# A nanobody against a mycobacterial DUF35 protein

The starting design is a 122-residue nanobody that sits against a DUF35 domain-containing protein from Mycobacteriaceae, using all three CDR loops and part of its framework. Every structure and outcome here is a computed prediction, plausible but untested by experiment.

Target sequence: MTAPDRPTIDADGQAWWSATQDRRLLVNACRSCGRKSLYARPFCPHCWAEDVELAPATGRARLYTWSVIHHNAAPFDTRTPYVLAMVDLEEGPRLMTVVENCRVEDLRADMQLVIAFRDDEDGFVVPVFRPAAD

Starting design: AVQLQASGGGFVQPGGSLRLSCAASGFTSPLEFMNWFRQAPGKEREFVSEIIIIFGETLYADSVKGRFTISRDNSKNTVYLQMNSLRAEDTATYYCAKEVKRRPILPDEIFWGQGTQVTVSS

Predicted starting complex, target first:
């Protein structure tokens, strides 16, 4: 049994990453159920419909939960410690990301965050979240 | 290499329960997602449930909400699917899968296990 064919997964992922390289955040919006998700999948994780489209997001979020990662096994043992987090976008979807520019002791549930775009070591621009000014 | 072994399938009467297990070995990451999918004869494979390992967040297909529960035992690197109130339409081959992100945002790598048969019939 082979993995199922997932039409347009590469195309959807490429469009999402292209927007990220232009420092824009998109979310997947399901035309069938209206729910939104961030992970670039060719289907809605709620209703399994394959009718999803990309739509812009503001980049504002609230911190839901986090874990400070002190050690990863190779090959993931670079850039520790870091704050791995789940954040709730203002548009609804919950995103796994990194929170930066915040001391660990200052992290609080529900604190306001804003997206920032960081150059990574492979030349990609990746989204991260940082405390909002107010 | 990631290896996945699904087990716990069998024959059960409607209204009964089964517990599926998916044991994983190999590469691990805090950025892991574990999934269950199912495929009935003559139908497309469909999503059943997902768990985000580090945070314990779960997701369910509408058709199984309230009847199925996904969980993980981190000490055994095993994910479970507790299936209650089983119906004839739950008859399918159930597959576990692991999605691994090397960074939070990058596209997933997905690894599939072998299926386990669940048959619900009187």
């Amino acid at each position: 049994m082979t993995a199922p064919d997932r039409p347009t997964i590469d195309a959807d992922g490429q469009a999402w990453w292209s927007a990220t390289q232009d420092r824009r955040l998109l979310v997947n919006a399901c035309r069938s159920c209206g729910r939104k998700s961030l992970y670039a999948r060719p289907f809605c994780p709620h209703c399994w419909a394959e009718d999803v489209e990309l739509a812009p997001a503001t980049g504002r979020a609230r911190l839901y939960t986090w874990s400070v990662i002190h050690h990863n096994a190779a090959p993931f043992d670079t850039r520790t410690p870091y704050v791995l987090a789940m954040v709730d976008l203002e548009e609804g979807p919950r995103l796994m990301t990194v929170v930066e520019n915040c001391r660990v002791e200052d992290l609080r549930a529900d604190m306001q965050l804003v997206i920032a775009f960081r150059d990574d070591e492979d030349g990609f621009v990746v989204p991260v979240f940082r405390p909002a000014a107010d | 290499a990631v290896q996945l072994q699904a087990s716990g399938g069998g024959f059960v009467q409607p209204g009964g329960s089964l517990r599926l297990s998916c044991a994983a070995s190999g590469f691990t990451s805090p950025l892991e997602f574990m999934n269950w999918f199912r495929q009935a004869p003559g139908k497309e494979r469909e999503f059943v449930s997902e768990i985000i390992i580090i945070f314990g967040e779960t997701l369910y297909a509408d058709s199984v909400k309230g009847r199925f529960t996904i969980s993980r035992d981190n000490s055994k690197n095993t994910v479970y699917l507790q299936m209650n109130s089983l119906r004839a339409e739950d008859t399918a081959t159930y597959y576990c899968a692991k999605e691994v992100k090397r960074r939070p945002i990058l596209p997933d790598e997905i690894f599939w296990g072998q299926g386990t048969q669940v048959t619900v019939s009187s």

Numbering is sequential along each chain and follows no antibody scheme. CDR1 rests on the target's loop residue F76 and strand residues L84 and M96. CDR2 covers the strands around target Y64 and M86, while CDR3 reaches target D120 and the helical W16 and W17. The framework meets target W48 and R35. Each new design is made from, and compared with, the best so far, called the working design.

## The loops on the hydrophobic face

Problem: Binder F55 lies on target T65, W66, L84, A85, M86 and M96, E99 grazes target R41, and I105 contacts target W16 and P127. Is F55G+E99A+I105V predicted to bind worse than the start?

Solution: Yes, far worse, and no reliable pose emerges. Removing the broadly packed F55 ring is a likely cause, though the substitutions cannot be separated here.

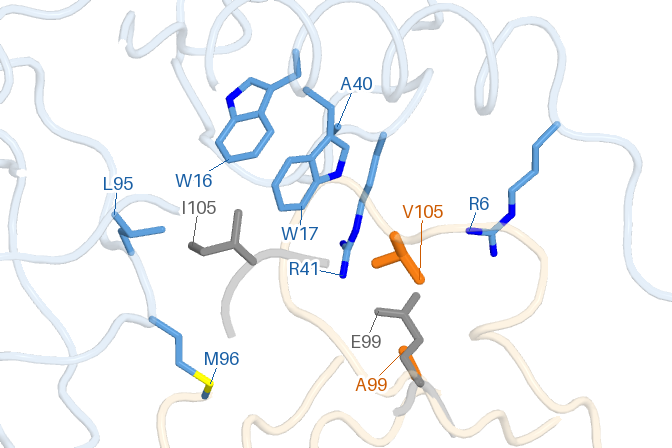
I105V and E99A, laid onto the earlier pose near target W16, W17 and R41, with old side chains gray, new ones orange and target residues blue. Dashes in these pictures mark polar contacts in a single prediction; the discussion ignores those that don't recur across predictions.

Problem: Binder I52 touches target M86, R103 forms a salt bridge with target D120, and P107 has no steady partner. Should we worry that I52Y+R103A+P107T harms binding?

Solution: Yes, binding is predicted to worsen. The pose is uncertain, so the missing charge and crowding by tyrosine are only possible explanations.

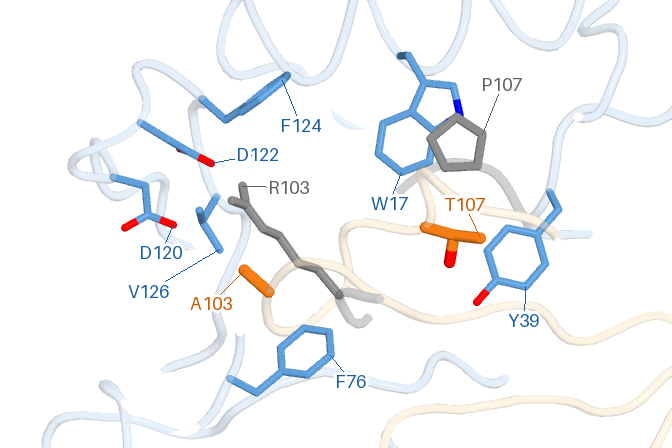
R103A and P107T, with target W17, Y39 and D120.

Problem: In CDR1, S29 rests against target F76. Is S29F a stronger binder than the working design?

Solution: No, it is predicted to be weaker, with no dependable placement. Aromatic rings can pack well together, but this spot may lack room for a second one.

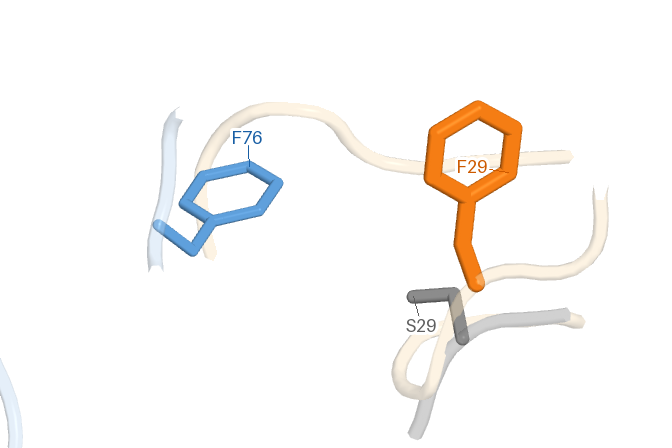
S29F beside target F76.

Problem: In CDR3, L106 leans on target W17. Is L106A a gain or a loss for binding?

Solution: Seemingly neither; the prediction is a wash. Alanine still reaches W17, suggesting that a small nonpolar group suffices here. The working design keeps leucine.

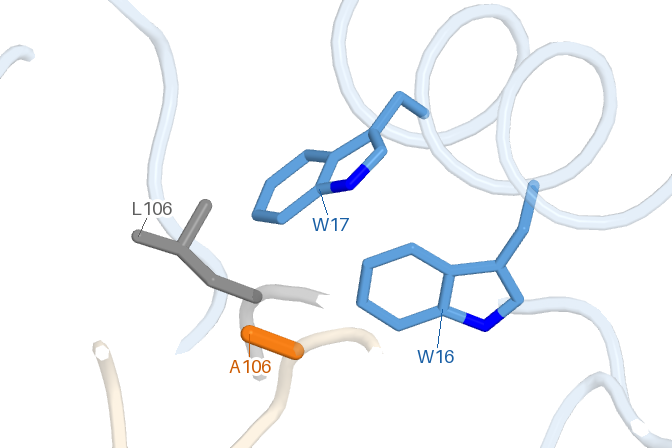
L106A beside target W16 and W17.

Problem: S29N puts an amide where binder S29 meets target F76. Does it bind worse than the working design?

Solution: No, it is computed to be about equivalent, and is not kept. N29 only brushes target N72 and A73. Elsewhere, binder F37 gains contact with target F43, and R103 hydrogen-bonds to the backbone of target D5, perhaps offsetting the lost packing.

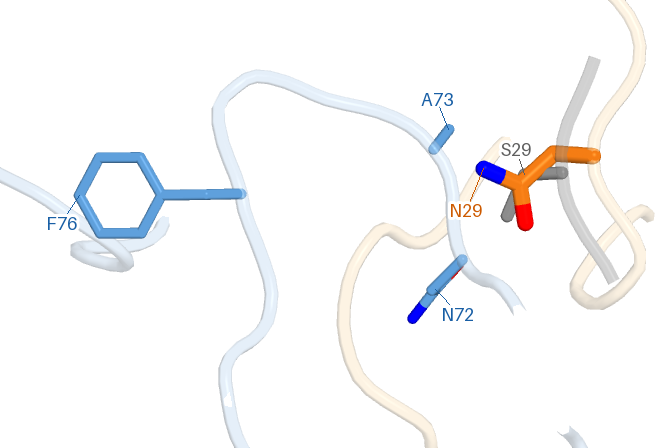
S29N with target N72, A73 and F76.

Problem: Binder L31 contacts target L84 and M96, I52 contacts target M86, and I54 also meets L84. Is L31F+I52F+I54L cause for concern?

Solution: Yes, binding is expected to suffer, and the complex has no trustworthy pose. All three positions stay hydrophobic, so size or shape may be at fault, but no single substitution can be blamed.

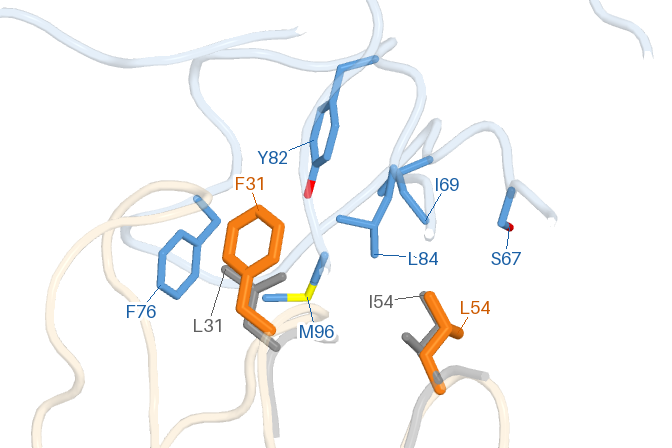
L31F and I54L near target Y82, L84 and M96.

## CDR3, CDR2 and the target's strands

Problem: In CDR3, D108 makes only glancing contact with target R41. Is D108G a stronger binder than the working design?

Solution: Yes, it is predicted to be far stronger, and becomes the working design. G108 has no steady target contact, but binder K101 gains a hydrogen bond to target Y39, I105 reaches target T97, and F55 reaches target S67. Glycine's flexibility, or removal of the charge, may let CDR3 settle more closely.

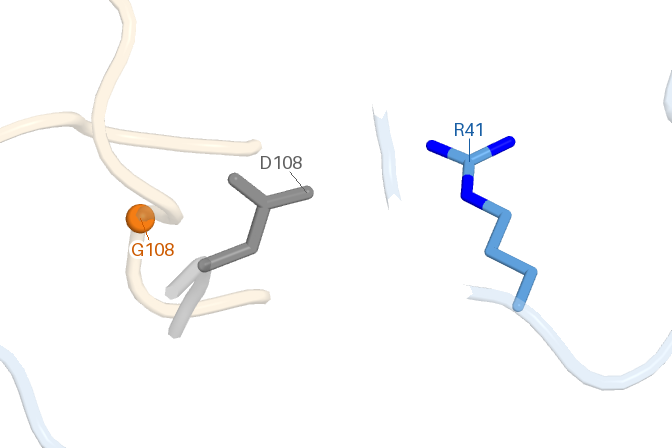
D108G near target R41.

Problem: Binder F55 spans the target's strands, R103 pairs with target D5 and D120, and P104 sits on target L84, M96, T97 and V98. Would you call F55W+R103K+P104L a gain or a loss?

Solution: A large predicted loss, with no convincing pose. Each substitution keeps its broad chemical class, yet tryptophan is bulkier, lysine offers fewer hydrogen bonds, and leucine lacks proline's rigidity. Any of these could matter.

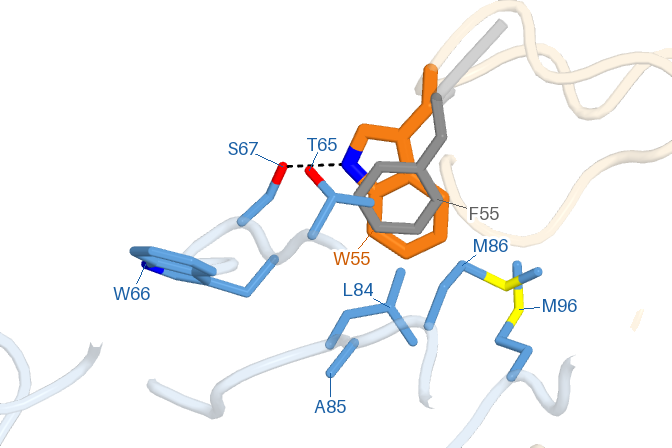
F55W among target W66, L84, M86 and M96.

Problem: F55S changes only the CDR2 ring that covers target T65 to S67, L84 to M86, and M96. Is this design worse at binding?

Solution: Yes, it is modelled as far worse and cannot be placed reliably. Serine is probably too small and polar to cover this patch. Together with the glycine and tryptophan designs, this suggests that phenylalanine fits particularly well.

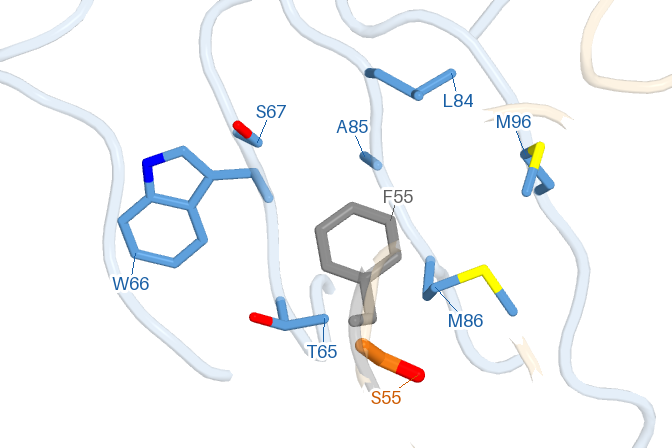
F55S among target W66, L84, M86 and M96.

Problem: Binder R103 forms salt bridges with target D5 and D120, but also lies near the like charges of target R79 and R118. Should we worry about R103G?

Solution: Yes, predicted binding falls sharply. G103 merely skims target F76, while binder F27 loses target P75 and F76, and S29 also loses F76. The salt bridges apparently outweigh the repulsion and may help hold CDR1 in place too.

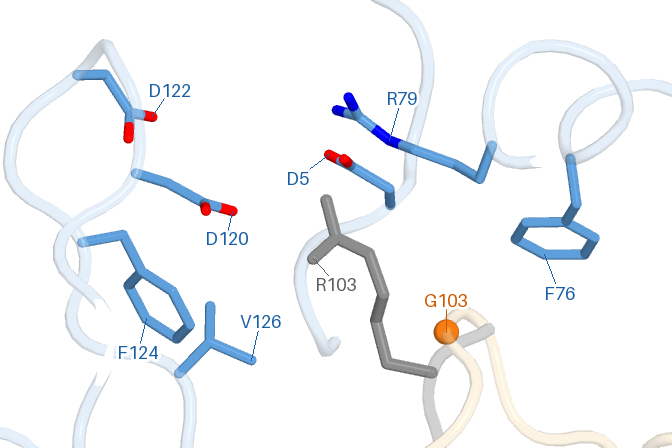
R103G with target D5, F76, R79 and D120.

Problem: Binder I105 nestles against target L95, T97 and P127 and shares a backbone hydrogen bond with target M96. Does I105R make a stronger binder?

Solution: No, a far weaker one is predicted, with no settled pose. A long, charged side chain is probably costly to bury in this largely nonpolar site.

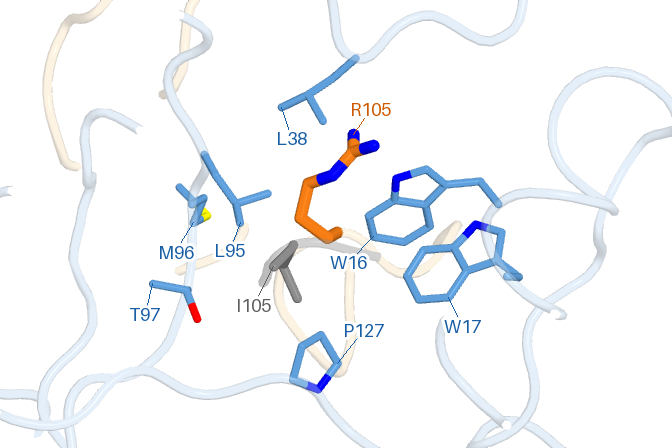
I105R among target L95, M96, T97 and P127.

Problem: In CDR2, E57 lies against target Y64, hydrogen-bonds to it, and forms a salt bridge with target R94. Is E57T a gain or a loss?

Solution: Seemingly neither in the prediction, so E57 stays. Threonine keeps the Y64 packing without either polar bond. Binder L106 gains a backbone hydrogen bond to target Y39, while F27 loses target P75 and F76. These changes may cancel, or the polar bonds may be worth little.

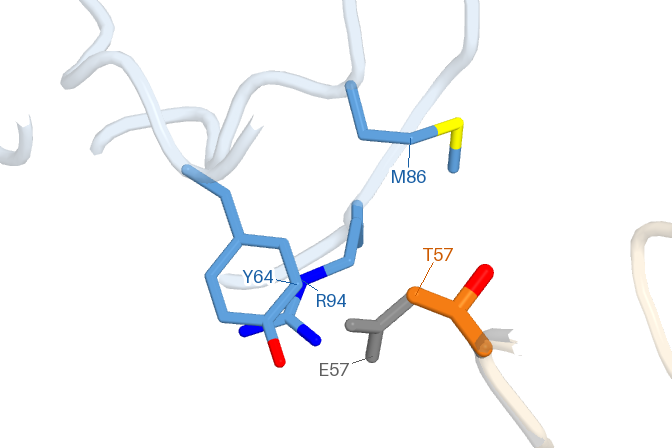
E57T beside target Y64, M86 and R94.

## Around the target's F76 loop

Problem: In CDR1, L31 now touches just target L84. Is L31H worse at binding than the working design?

Solution: No, it is predicted to be better, and is carried forward with D108G. Histidine keeps the L84 contact and adds a hydrogen bond to target Y82. That bond plausibly outweighs two lost contacts, binder F27 with target P75 and binder R102 with the backbone of target P4.

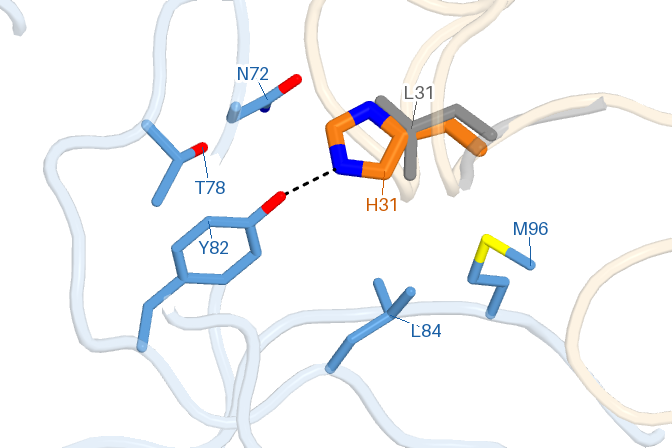
L31H beside target Y82 and L84.

Problem: Binder R102 pairs with target D5 and touches P75 and F76. Binder R103 bridges to target D5, D120 and D122, and P104 covers target L84 and M96 to V98. Should we fear for binding with R102P+R103G+P104A?

Solution: Yes, it is predicted to weaken. P102 lies along target D5, R6 and P7, G103 hardly reaches the target, and A104 retains only target T97. Binder S29 also loses target F76. Lost salt bridges and thinner packing probably both contribute.

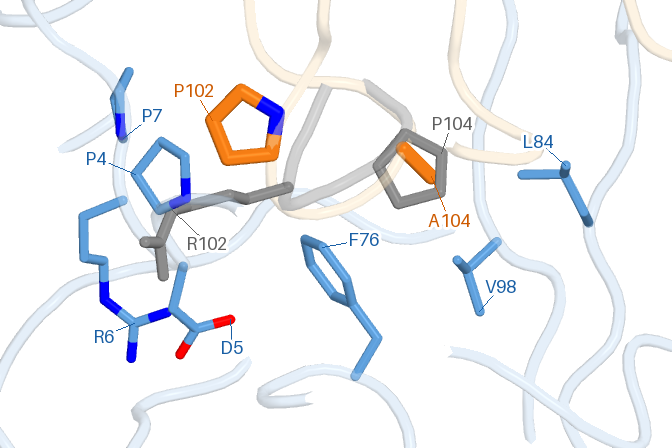
R102P and P104A with target D5, P7, L84 and V98.

Problem: Binder S29 and V100 both touch target F76, while I54 rests on target L84. Is S29G+I54H+V100I a stronger binder than the working design?

Solution: Yes, it is computed to be stronger, and all three substitutions are kept. H54 retains L84 and adds packing and a hydrogen bond with target S67. I100 stays on F76, which G29 scarcely touches. Binder H31 also gains F76, and F27 regains target P75. The new hydrogen bond may help, but no design isolates it.

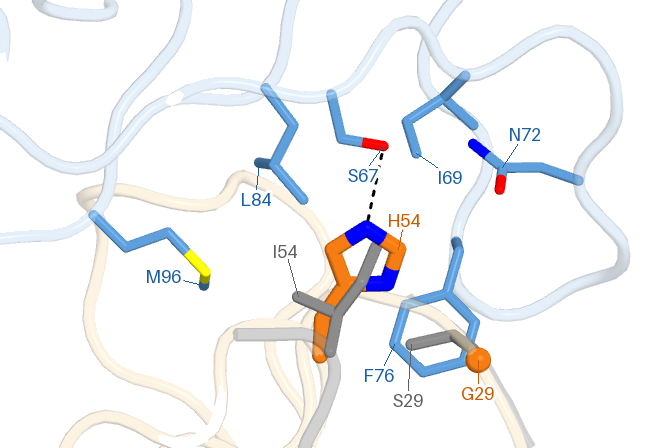
I54H and S29G with target S67, F76 and L84.

## Target R41 and the aromatic surfaces

Problem: In CDR2, E50 has only marginal contact with target R41. Is E50Q a gain or a loss for binding?

Solution: A large predicted loss, leaving no credible pose. So light a contact does not explain the result. The negative charge might balance R41 at a distance or support the nanobody's own loops.

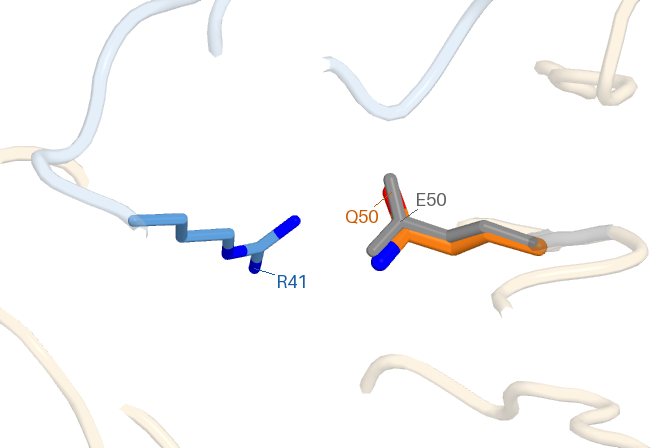
E50Q, laid onto the earlier pose near target R41.

Problem: Binder H31 touches target F76 and L84 and hydrogen-bonds to Y82. Binder P104 covers target L84 and M96 to V98, and P107 meets target I9, W16 and Y39. Does H31W+P104M+P107F bind worse than the working design?

Solution: Yes, it is predicted to be far worse. W31 keeps the Y82 bond and packs more widely, M104 shifts to target V98 and V126, and F107 trades target Y39 for G13 and W17. Binder I105 loses its backbone hydrogen bond to Y39, and F27 and R102 lose target P75. Replacing two prolines may distort CDR3 despite the new packing, though the individual effects are unresolved.

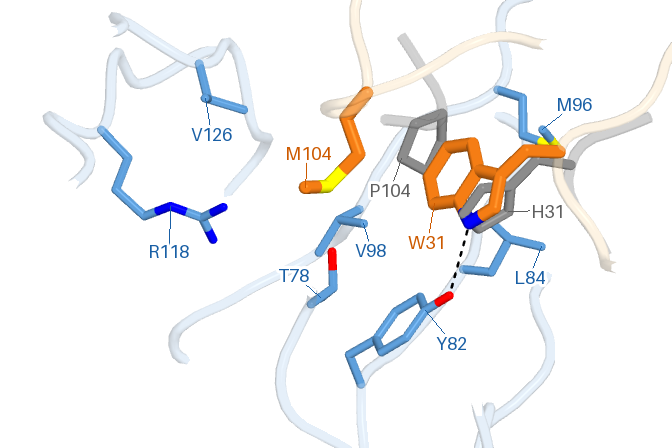
H31W and P104M with target Y82, L84, V98 and V126.

## The whole interface

The best design carries S29G+L31H+I54H+V100I+D108G. It is predicted to bind far better than the start, and its interface is modelled with confidence.

Final design: AVQLQASGGGFVQPGGSLRLSCAASGFTGPHEFMNWFRQAPGKEREFVSEIIIHFGETLYADSVKGRFTISRDNSKNTVYLQMNSLRAEDTATYYCAKEIKRRPILPGEIFWGQGTQVTVSS

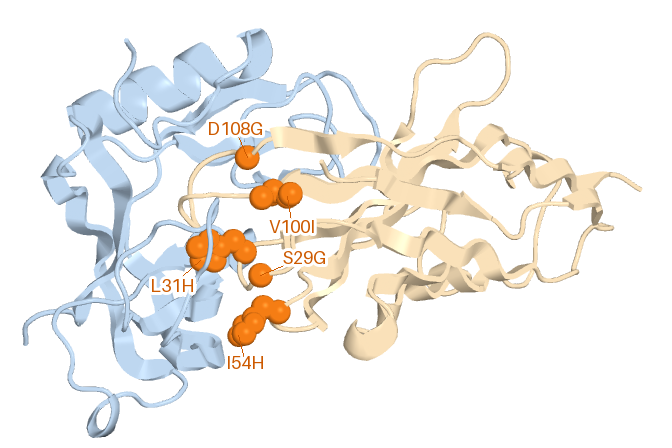
The final complex, with the target pale blue, the binder pale orange and side chains that differ from the start as orange spheres.

The predictions favor a closely fitted hydrophobic center on the target's strands, with phenylalanine at binder position 55, a nonpolar side chain such as isoleucine at 105, and probably proline at 104. Around it, they favor arginine at 103 facing target D120 and D122, glutamate at 50, and glycine over aspartate at 108. Histidine at 31, and possibly at 54, usefully combines packing on target L84 with a hydrogen bond, to target Y82 and S67 respectively.

Binder positions 57 and 106 appear more forgiving, accepting threonine and alanine respectively. The predictions argue against a bulky ring at 29, a small residue at 55, arginine at 105, removing the charge at 50 or 103, and enlarging several packed side chains at once.